Engineer: The target is an aminoglycoside phosphotransferase family protein from an uncultured Acetatifactor species.

Target sequence: MDSHLIESNYDLKVSDMRLLEEHFGTEIYLIEAGAQKYIVKAMPLYFENVENEGFITEYLSGRSHKVARLIKSRDGSYVIRTPKFQFTVQEYIEGKTLPVNSAPKWFLEKSAEFLGKTTRDLQNYGTLSLRFGRDFFAADTAIRKKQQYVSELEQAKESGNRKIAPIWEEQIRHLERISEFKIDTDKLTYANSHCDFHIGQVIVKDYDITVIDWSSACRLPVCLDVITSYVFASPNCGEGAVDAEGLNGYIQAYMRHFPLREYDIKAMPYVLYFWHCVCNYRPDELAGIAENYRPIALLVQKLLNWLYVHVEELSEALEL

Starting minibinder sequence: MSKLKFLMYAIRIPQPKTKKEAEYLLNEAEEYLKDAKENGGTKKEIKTAEFLILDVEDQLRSF

The predicted pose of the binder on its target:
Amino acid sequence: MDSHLIESNYDLKVSDMRLLEEHFGTEIYLIEAGAQKYIVKAMPLYFENVENEGFITEYLSGRSHKVARLIKSRDGSYVIRTPKFQFTVQEYIEGKTLPVNSAPKWFLEKSAEFLGKTTRDLQNYGTLSLRFGRDFFAADTAIRKKQQYVSELEQAKESGNRKIAPIWEEQIRHLERISEFKIDTDKLTYANSHCDFHIGQVIVKDYDITVIDWSSACRLPVCLDVITSYVFASPNCGEGAVDAEGLNGYIQAYMRHFPLREYDIKAMPYVLYFWHCVCNYRPDELAGIAENYRPIALLVQKLLNWLYVHVEELSEALEL
Amino acid sequence: MSKLKFLMYAIRIPQPKTKKEAEYLLNEAEEYLKDAKENGGTKKEIKTAEFLILDVEDQLRSF
Repeated sequence: MDSHLIESNYDLKVSDMRLLEEHFGTEIYLIEAGAQKYIVKAMPLYFENVENEGFITEYLSGRSHKVARLIKSRDGSYVIRTPKFQFTVQEYIEGKTLPVNSAPKWFLEKSAEFLGKTTRDLQNYGTLSLRFGRDFFAADTAIRKKQQYVSELEQAKESGNRKIAPIWEEQIRHLERISEFKIDTDKLTYANSHCDFHIGQVIVKDYDITVIDWSSACRLPVCLDVITSYVFASPNCGEGAVDAEGLNGYIQAYMRHFPLREYDIKAMPYVLYFWHCVCNYRPDELAGIAENYRPIALLVQKLLNWLYVHVEELSEALEL
Repeated sequence: MSKLKFLMYAIRIPQPKTKKEAEYLLNEAEEYLKDAKENGGTKKEIKTAEFLILDVEDQLRSF
């Protein structure tokens, strides 16, 4: 990727260009063009439907939601395709992200309102790709993962890896617990949502929010976005415990704009637990085998250990 | 994918957010595992790749 390719396709004169990050074959650049900043994402050609972030953010912006929009090229397209890669240019949003579990009360109120209003408005957008369907919540998902870790645990005990063995024992207990859950996806409300709505995707400026990175938008059990966006934002959850009073207030703020059924509310602790146990519990990071340590891995461990004891109590405390 | 690049992904496991991101990571992990088995990778390298493949396959079940 070079600045000449950007200048040939966009009415921009690039004065500076820096690689910010690279992950999963995607390169993210910060560019400066005069006094303006933009984000450029370069992606593999086989990534499908890259234009969808442009269409979704245009739709939401047209309904007065604060989002980072994609810039149209000279030919009116959201995406430029070369023989080797494809790329987008989007608005740079001025402001800051807040640390995990550091959200002030005004942020929680605005986030619940934003999530509820955007879920409501996306009902008229069209059907996004499904995520977290019936097969994901089947007991087989937990049992398969447990079987792999029982094998790994036996090898770790023989090799004397004292740090990872207790962490795998912990995850095996979680996998056993969630395998007993009866999550009925037919009773969950599936709708279009952000699907990655957490405090790190929210830019704060002047007591207001702008939500970025709509590339993950999908049709999912909306209760998962609701509880996830609260648990990783509220300071009350910073040690893993989930406060039912704060979560109830967050749910009620959300529901002013998008209705939830009783089952959505009662199930959301179980849905959160299942997802994080299968996908986000990181024994390798917790044991120090992975080079980079992520504070989120420790928080997920604390959350799951708390849910192991309290998931039913939390569910019973949540109110329609 | 080079051995160094794979180690960066395997050690720095960001969560894939889309199906295509997960498929990319799975392909890279499988290629690395094949290379490590064929070209004298350590037991740790092989186990890391196997663990990553399992984790990514479970994430793919969500899509």

Analyst: Everything said here about binding comes from computed structures, not from measurements.

Engineer: The first mutant changes the binder's Phe6 to Trp and Tyr24 to His. Phe6 has no steady contact, while Tyr24 lies against the target's Phe24 and Gly25. What happens?

Analyst: The pair is expected to help a lot, and this becomes the reference. The binder shifts, with Trp6 against the target's Phe24 and His24 against its Tyr46. The larger indole may cover that aromatic surface better, but neither edit can be credited alone.

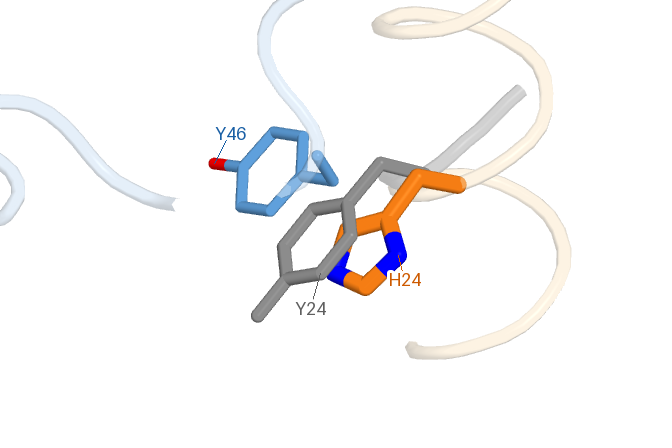
Tyr24 to His near the target's Tyr46, with the old binder laid onto the new pose, the old side chain gray, the new one orange and target residues blue. Each close-up shows one of several predicted models, with close polar atoms joined by dashes; the discussion ignores those that don't recur across predictions.

Engineer: What about Pro14 to Tyr, in helix 1? The proline makes no lasting contact with the target.

Analyst: That is expected to help, so it joins the reference. Tyr14 finds no steady partner either, but the binder's Tyr9 now hydrogen-bonds to the target's Tyr293, and its Gln15 to the target's Cys279 backbone. Removing proline may let the helix end settle differently.

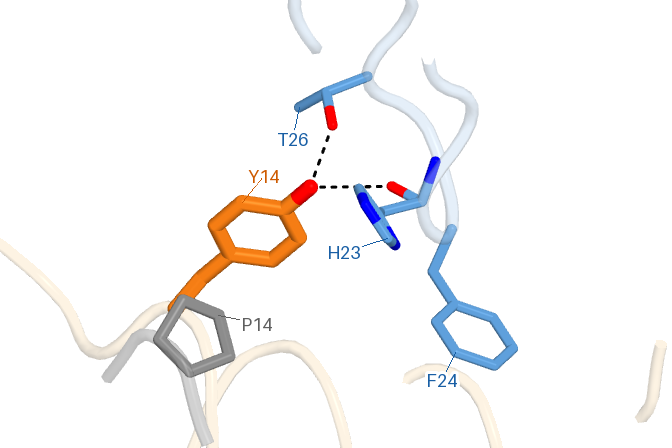
Pro14 to Tyr, with the target's His23, Phe24 and Thr26.

Engineer: Take Ala10 to Leu with Glu21 to Met. Ala10 grazes the target's Tyr46. Glu21, in helix 2, rests on Tyr46 and Phe47 and hydrogen-bonds to the Glu48 backbone.

Analyst: Together they are expected to hurt badly. Both new side chains lie against Tyr46, but methionine loses the backbone bond, and the binder's Leu25 loses Tyr46. The missing bond or crowding around that ring could be responsible.

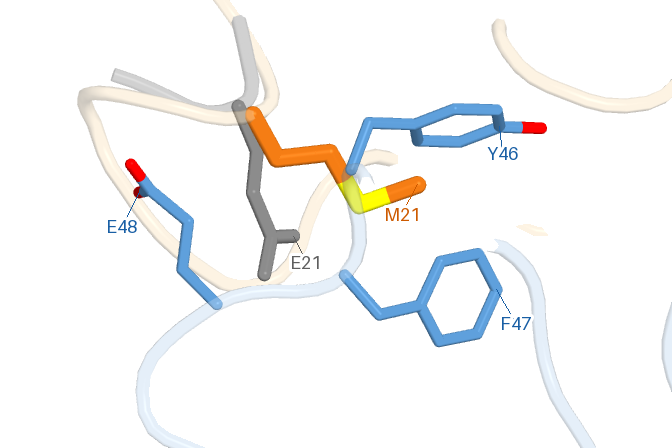
Glu21 to Met, with the target's Tyr46, Phe47 and Glu48.

Engineer: And Phe51 to Ser, in helix 3? The ring sits against the target's Ser151, Glu152 and Gln155.

Analyst: Little change is expected, and the reference stays. Ser51 hydrogen-bonds to the target's Gln148 and Glu152. On this polar surface, those bonds plausibly make up for the lost ring.

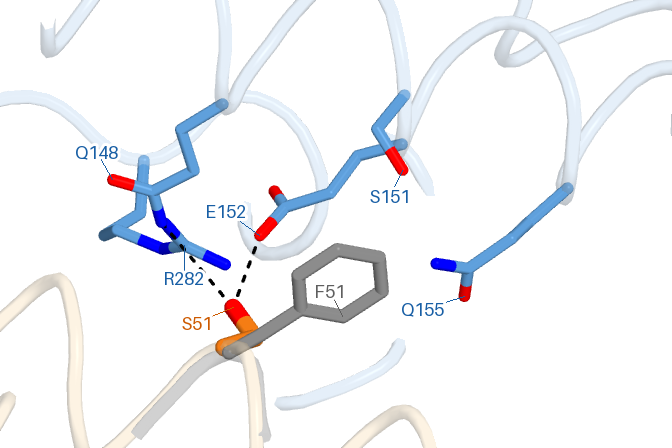
Phe51 to Ser, with the target's Gln148, Ser151, Glu152 and Gln155.

Engineer: Suppose we combine Lys17 to Ala and Asp55 to Asn. Lys17, in a loop, hydrogen-bonds to the target's Ser215 and touches Ser216. Asp55 forms a salt bridge with its Lys145 and a hydrogen bond with Gln148.

Analyst: This mutant is expected to hurt greatly. Ala17 hardly reaches the serines, and Asn55 keeps only a hydrogen bond to Lys145. Losing either lysine's reach or aspartate's charge could explain it.

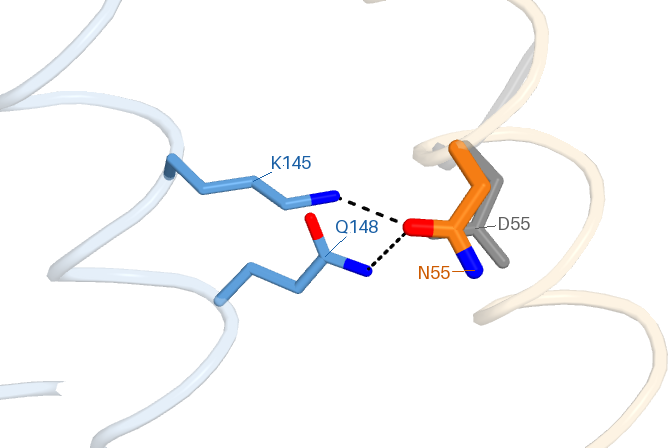
Asp55 to Asn, with the target's Lys145 and Gln148.

Engineer: How about Arg12 to Leu, Glu21 to Arg and Leu25 to Gln? Arg12 pairs with the target's Glu152, Glu21 holds the Tyr46 to Glu48 stretch, and Leu25 leans on Tyr46.

Analyst: They are expected to hurt severely. Leu12 cannot form the salt bridge, Arg21 keeps the aromatic contacts without the backbone bond, and Gln25 hydrogen-bonds to Tyr46 instead. The new bond seems a poor exchange, though the blame can't be divided.

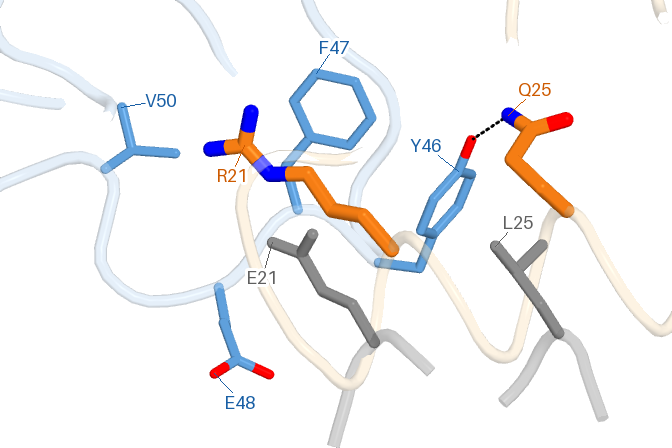
Glu21 to Arg and Leu25 to Gln, with the target's Tyr46, Phe47, Glu48 and Val50.

Engineer: What does Leu25 to Phe do alone, given leucine's contact with the target's Tyr46?

Analyst: That one edit is expected to hurt a great deal. Phe25 still meets Tyr46, but the binder's Glu21 loses its bond to the target's Glu48 backbone. The rigid ring may displace its neighbors, so hydrophobicity alone seems insufficient here.

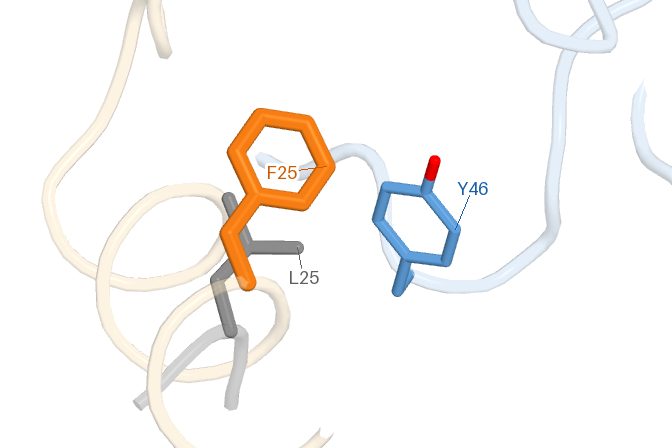
Leu25 to Phe, with the target's Tyr46.

Engineer: Consider Pro16 to Lys, Glu21 to Pro and Arg61 to Leu. Pro16 brushes the target's Arg131, and Glu21 has its Tyr46 to Glu48 contacts. Arg61, late in helix 3, pairs with the target's Asp140, hydrogen-bonds to Thr141 and the Asp135 and Phe136 backbone, and sits near the like-charged Arg144.

Analyst: The combination is expected to hurt heavily. The prediction cannot place the binder reliably, so new contacts are unknown. Proline could distort helix 2, and leucine's side chain cannot make arginine's polar bonds.

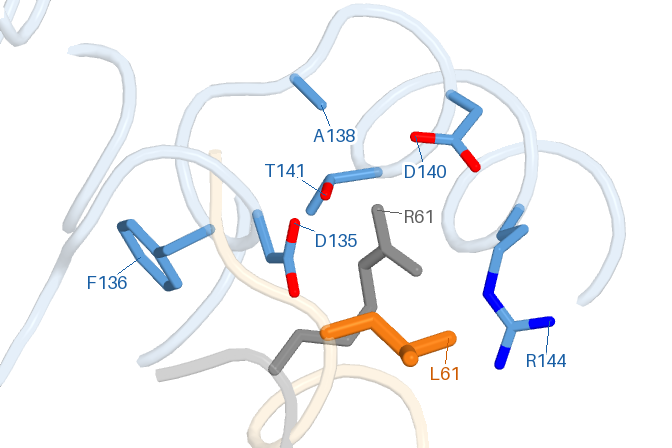
Arg61 to Leu, laid onto the earlier design's pose, with the target's Asp135, Phe136, Asp140, Thr141 and Arg144.

Engineer: Another mutant has His24 to Met, Lys43 to Arg and Arg61 to His. His24 touches the target's Tyr46, Lys43 skims Glu158, and Arg61 has its network around Asp140.

Analyst: It is expected to hurt sharply. Met24 stays on Tyr46, Arg43 has no steady partner, and His61 merely rests against Asp135. I suspect the lost network, since histidine is shorter and mostly neutral, but that edit isn't isolated.

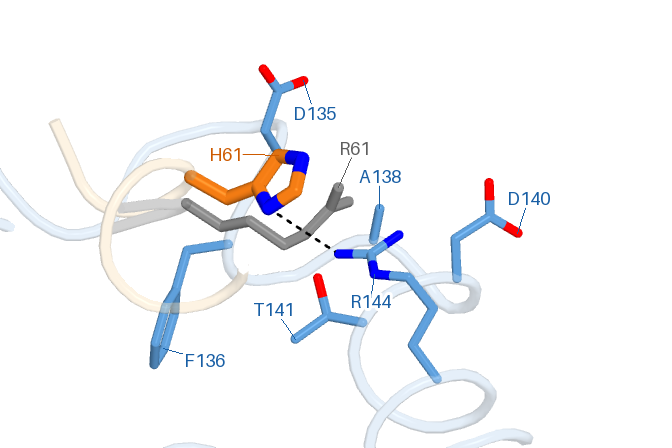
Arg61 to His, with the target's Asp135, Phe136, Asp140, Thr141 and Arg144.

Engineer: What of Leu25 to Ser and Lys43 to Ser? Leu25 covers the target's Tyr46, and Lys43 only just reaches Glu158.

Analyst: These are expected to hurt a lot. Ser25 leaves Tyr46 and grazes the target's Phe24, while Ser43 holds nothing steadily. The binder's Trp6 also loses Tyr46, suggesting that leucine supports the surrounding cluster.

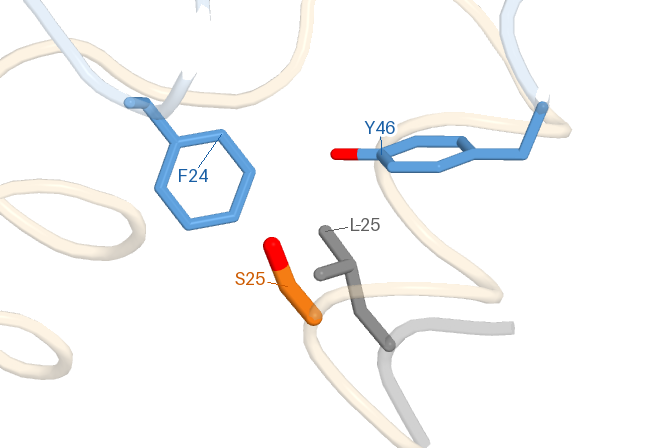
Leu25 to Ser, with the target's Phe24 and Tyr46.

Engineer: Now Tyr9 to Gly, Tyr14 to Ser and His24 to Tyr. Tyr9 lies on the target's His23 and Phe24 and hydrogen-bonds to His23 and Tyr293. Tyr14 has no steady contact, and His24 touches Tyr46.

Analyst: This set is expected to help, and it becomes the reference. Gly9 and Ser14 only brush the target's Phe24, the binder's Ile13 now settles against it, and Tyr24 keeps the Tyr46 contact. Less bulk may let helix 1 sit differently, though no edit earns separate credit. Tyr9's bonds appear dispensable in this setting.

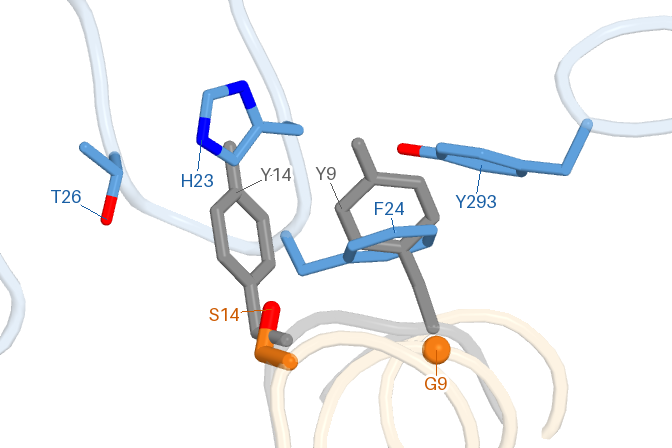
Tyr9 to Gly and Tyr14 to Ser, with the target's His23, Phe24, Thr26 and Tyr293.

Engineer: How do Phe51 to Tyr and Arg61 to Asn fare? Phe51 now contacts the target's Gln148, Ser151 and Glu152, and Arg61 still has its Asp140 network.

Analyst: They are expected to hurt. Tyr51 adds hydrogen bonding to Ser151, but Asn61 scarcely reaches its surroundings. Since position 51 tolerates serine, the shorter, uncharged residue at 61 is the likelier cause.

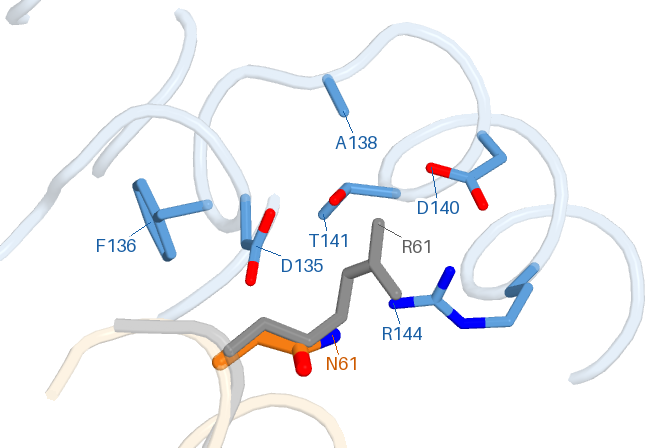
Arg61 to Asn, with the target's Asp135, Phe136, Asp140, Thr141 and Arg144.

Engineer: And Asp58 to Asn? This helix 3 aspartate forms salt bridges with the target's Arg144 and Lys145.

Analyst: It is expected to make little difference, so the reference stands. Asn58 only lightly touches those residues, while the binder's Arg12 gains a salt bridge with the target's Asp284. That may compensate, or the original bridges may be worth little.

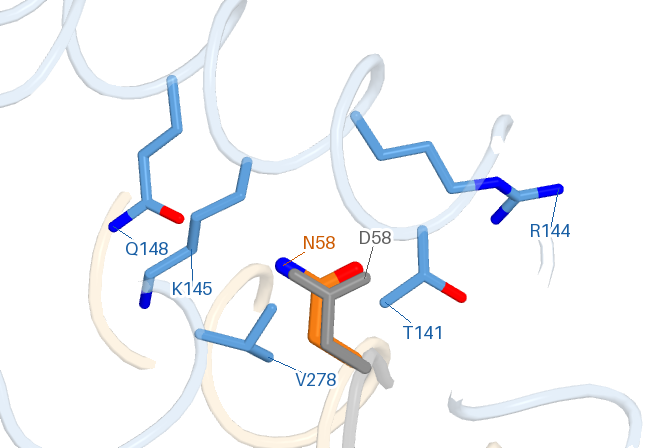
Asp58 to Asn, with the target's Thr141, Arg144 and Lys145.

Engineer: Take Leu25 to Met, Arg61 to Gln and Ser62 to Asp. Leu25 touches the target's Tyr46 and Arg61 pairs with Asp140. Ser62 hydrogen-bonds to the Phe132 and Gly133 backbone and rests on Phe136.

Analyst: This mutant is expected to hurt badly. Met25 keeps Tyr46 and Asp62 gains a salt bridge with the target's Arg131, but the Gly133 bond goes and Gln61 loses arginine's network. The new bridge apparently cannot offset the losses.

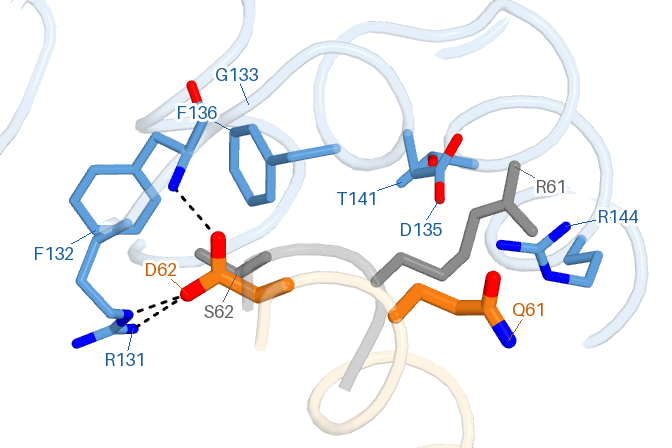
Arg61 to Gln and Ser62 to Asp, with the target's Arg131, Phe132, Gly133, Asp135 and Phe136.

Engineer: What about Ser14 to Asp, Asp55 to Glu and Arg61 to Trp? Ser14 brushes the target's Phe24, Asp55 holds Lys145 and Gln148, and Arg61 bonds to Asp140 and its neighbors.

Analyst: The three are expected to hurt. Asp14 makes only glancing contacts, and Glu55 switches to the target's Arg282. Trp61 keeps hydrogen bonds to Thr141 and the Asp135 backbone but cannot pair with Asp140. Losing the original charge pairs at 55 or 61 may be the cost.

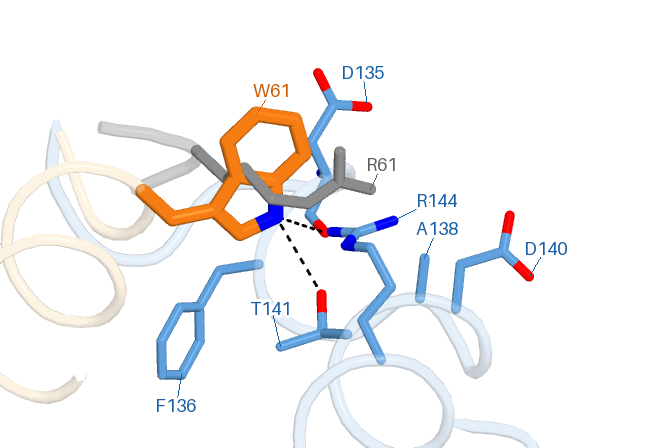
Arg61 to Trp, with the target's Asp135, Phe136, Asp140, Thr141 and Arg144.

Engineer: Which design comes out best, and what does this target want?

Analyst: The best carries Phe6 to Trp, Tyr9 to Gly and Pro14 to Ser, with Tyr24 restored. Its predicted interface is confident, and it is expected to bind far better than the start.

Final sequence: MSKLKWLMGAIRISQPKTKKEAEYLLNEAEEYLKDAKENGGTKKEIKTAEFLILDVEDQLRSF

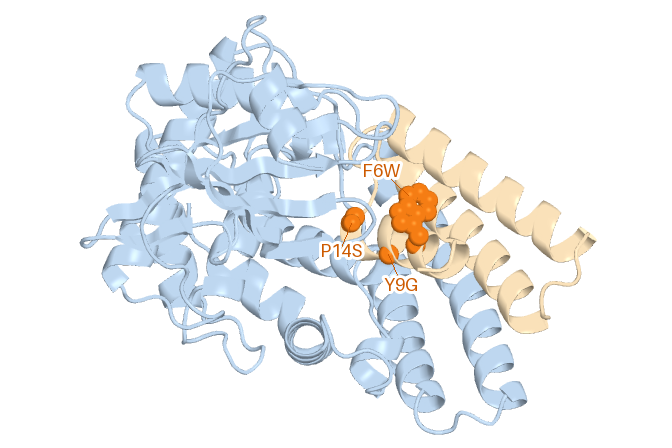
The whole final complex, with the target pale blue, the binder pale orange and side chains that differ from the start as orange spheres.

Analyst: The predictions favor nonpolar cover for the target's Phe24 and Tyr46, supplied by the binder's Trp6, Ile13, Tyr24 and Leu25, with small residues at 9 and 14. Leucine at 25 has the most direct support, since phenylalanine alone is expected to hurt greatly.

They also favor polar side chains of suitable reach and charge: the binder's Glu21 for the target's Glu48 backbone, Asp55 for Lys145, and Arg61 for Asp140 and Thr141. Every mutant replacing these is expected to hurt, though each carries other edits too. Positions 51 and 58 look more forgiving, accepting serine and asparagine. The predictions argue against crowding or uncovering Tyr46, and against giving up those polar anchors for extra nonpolar contact.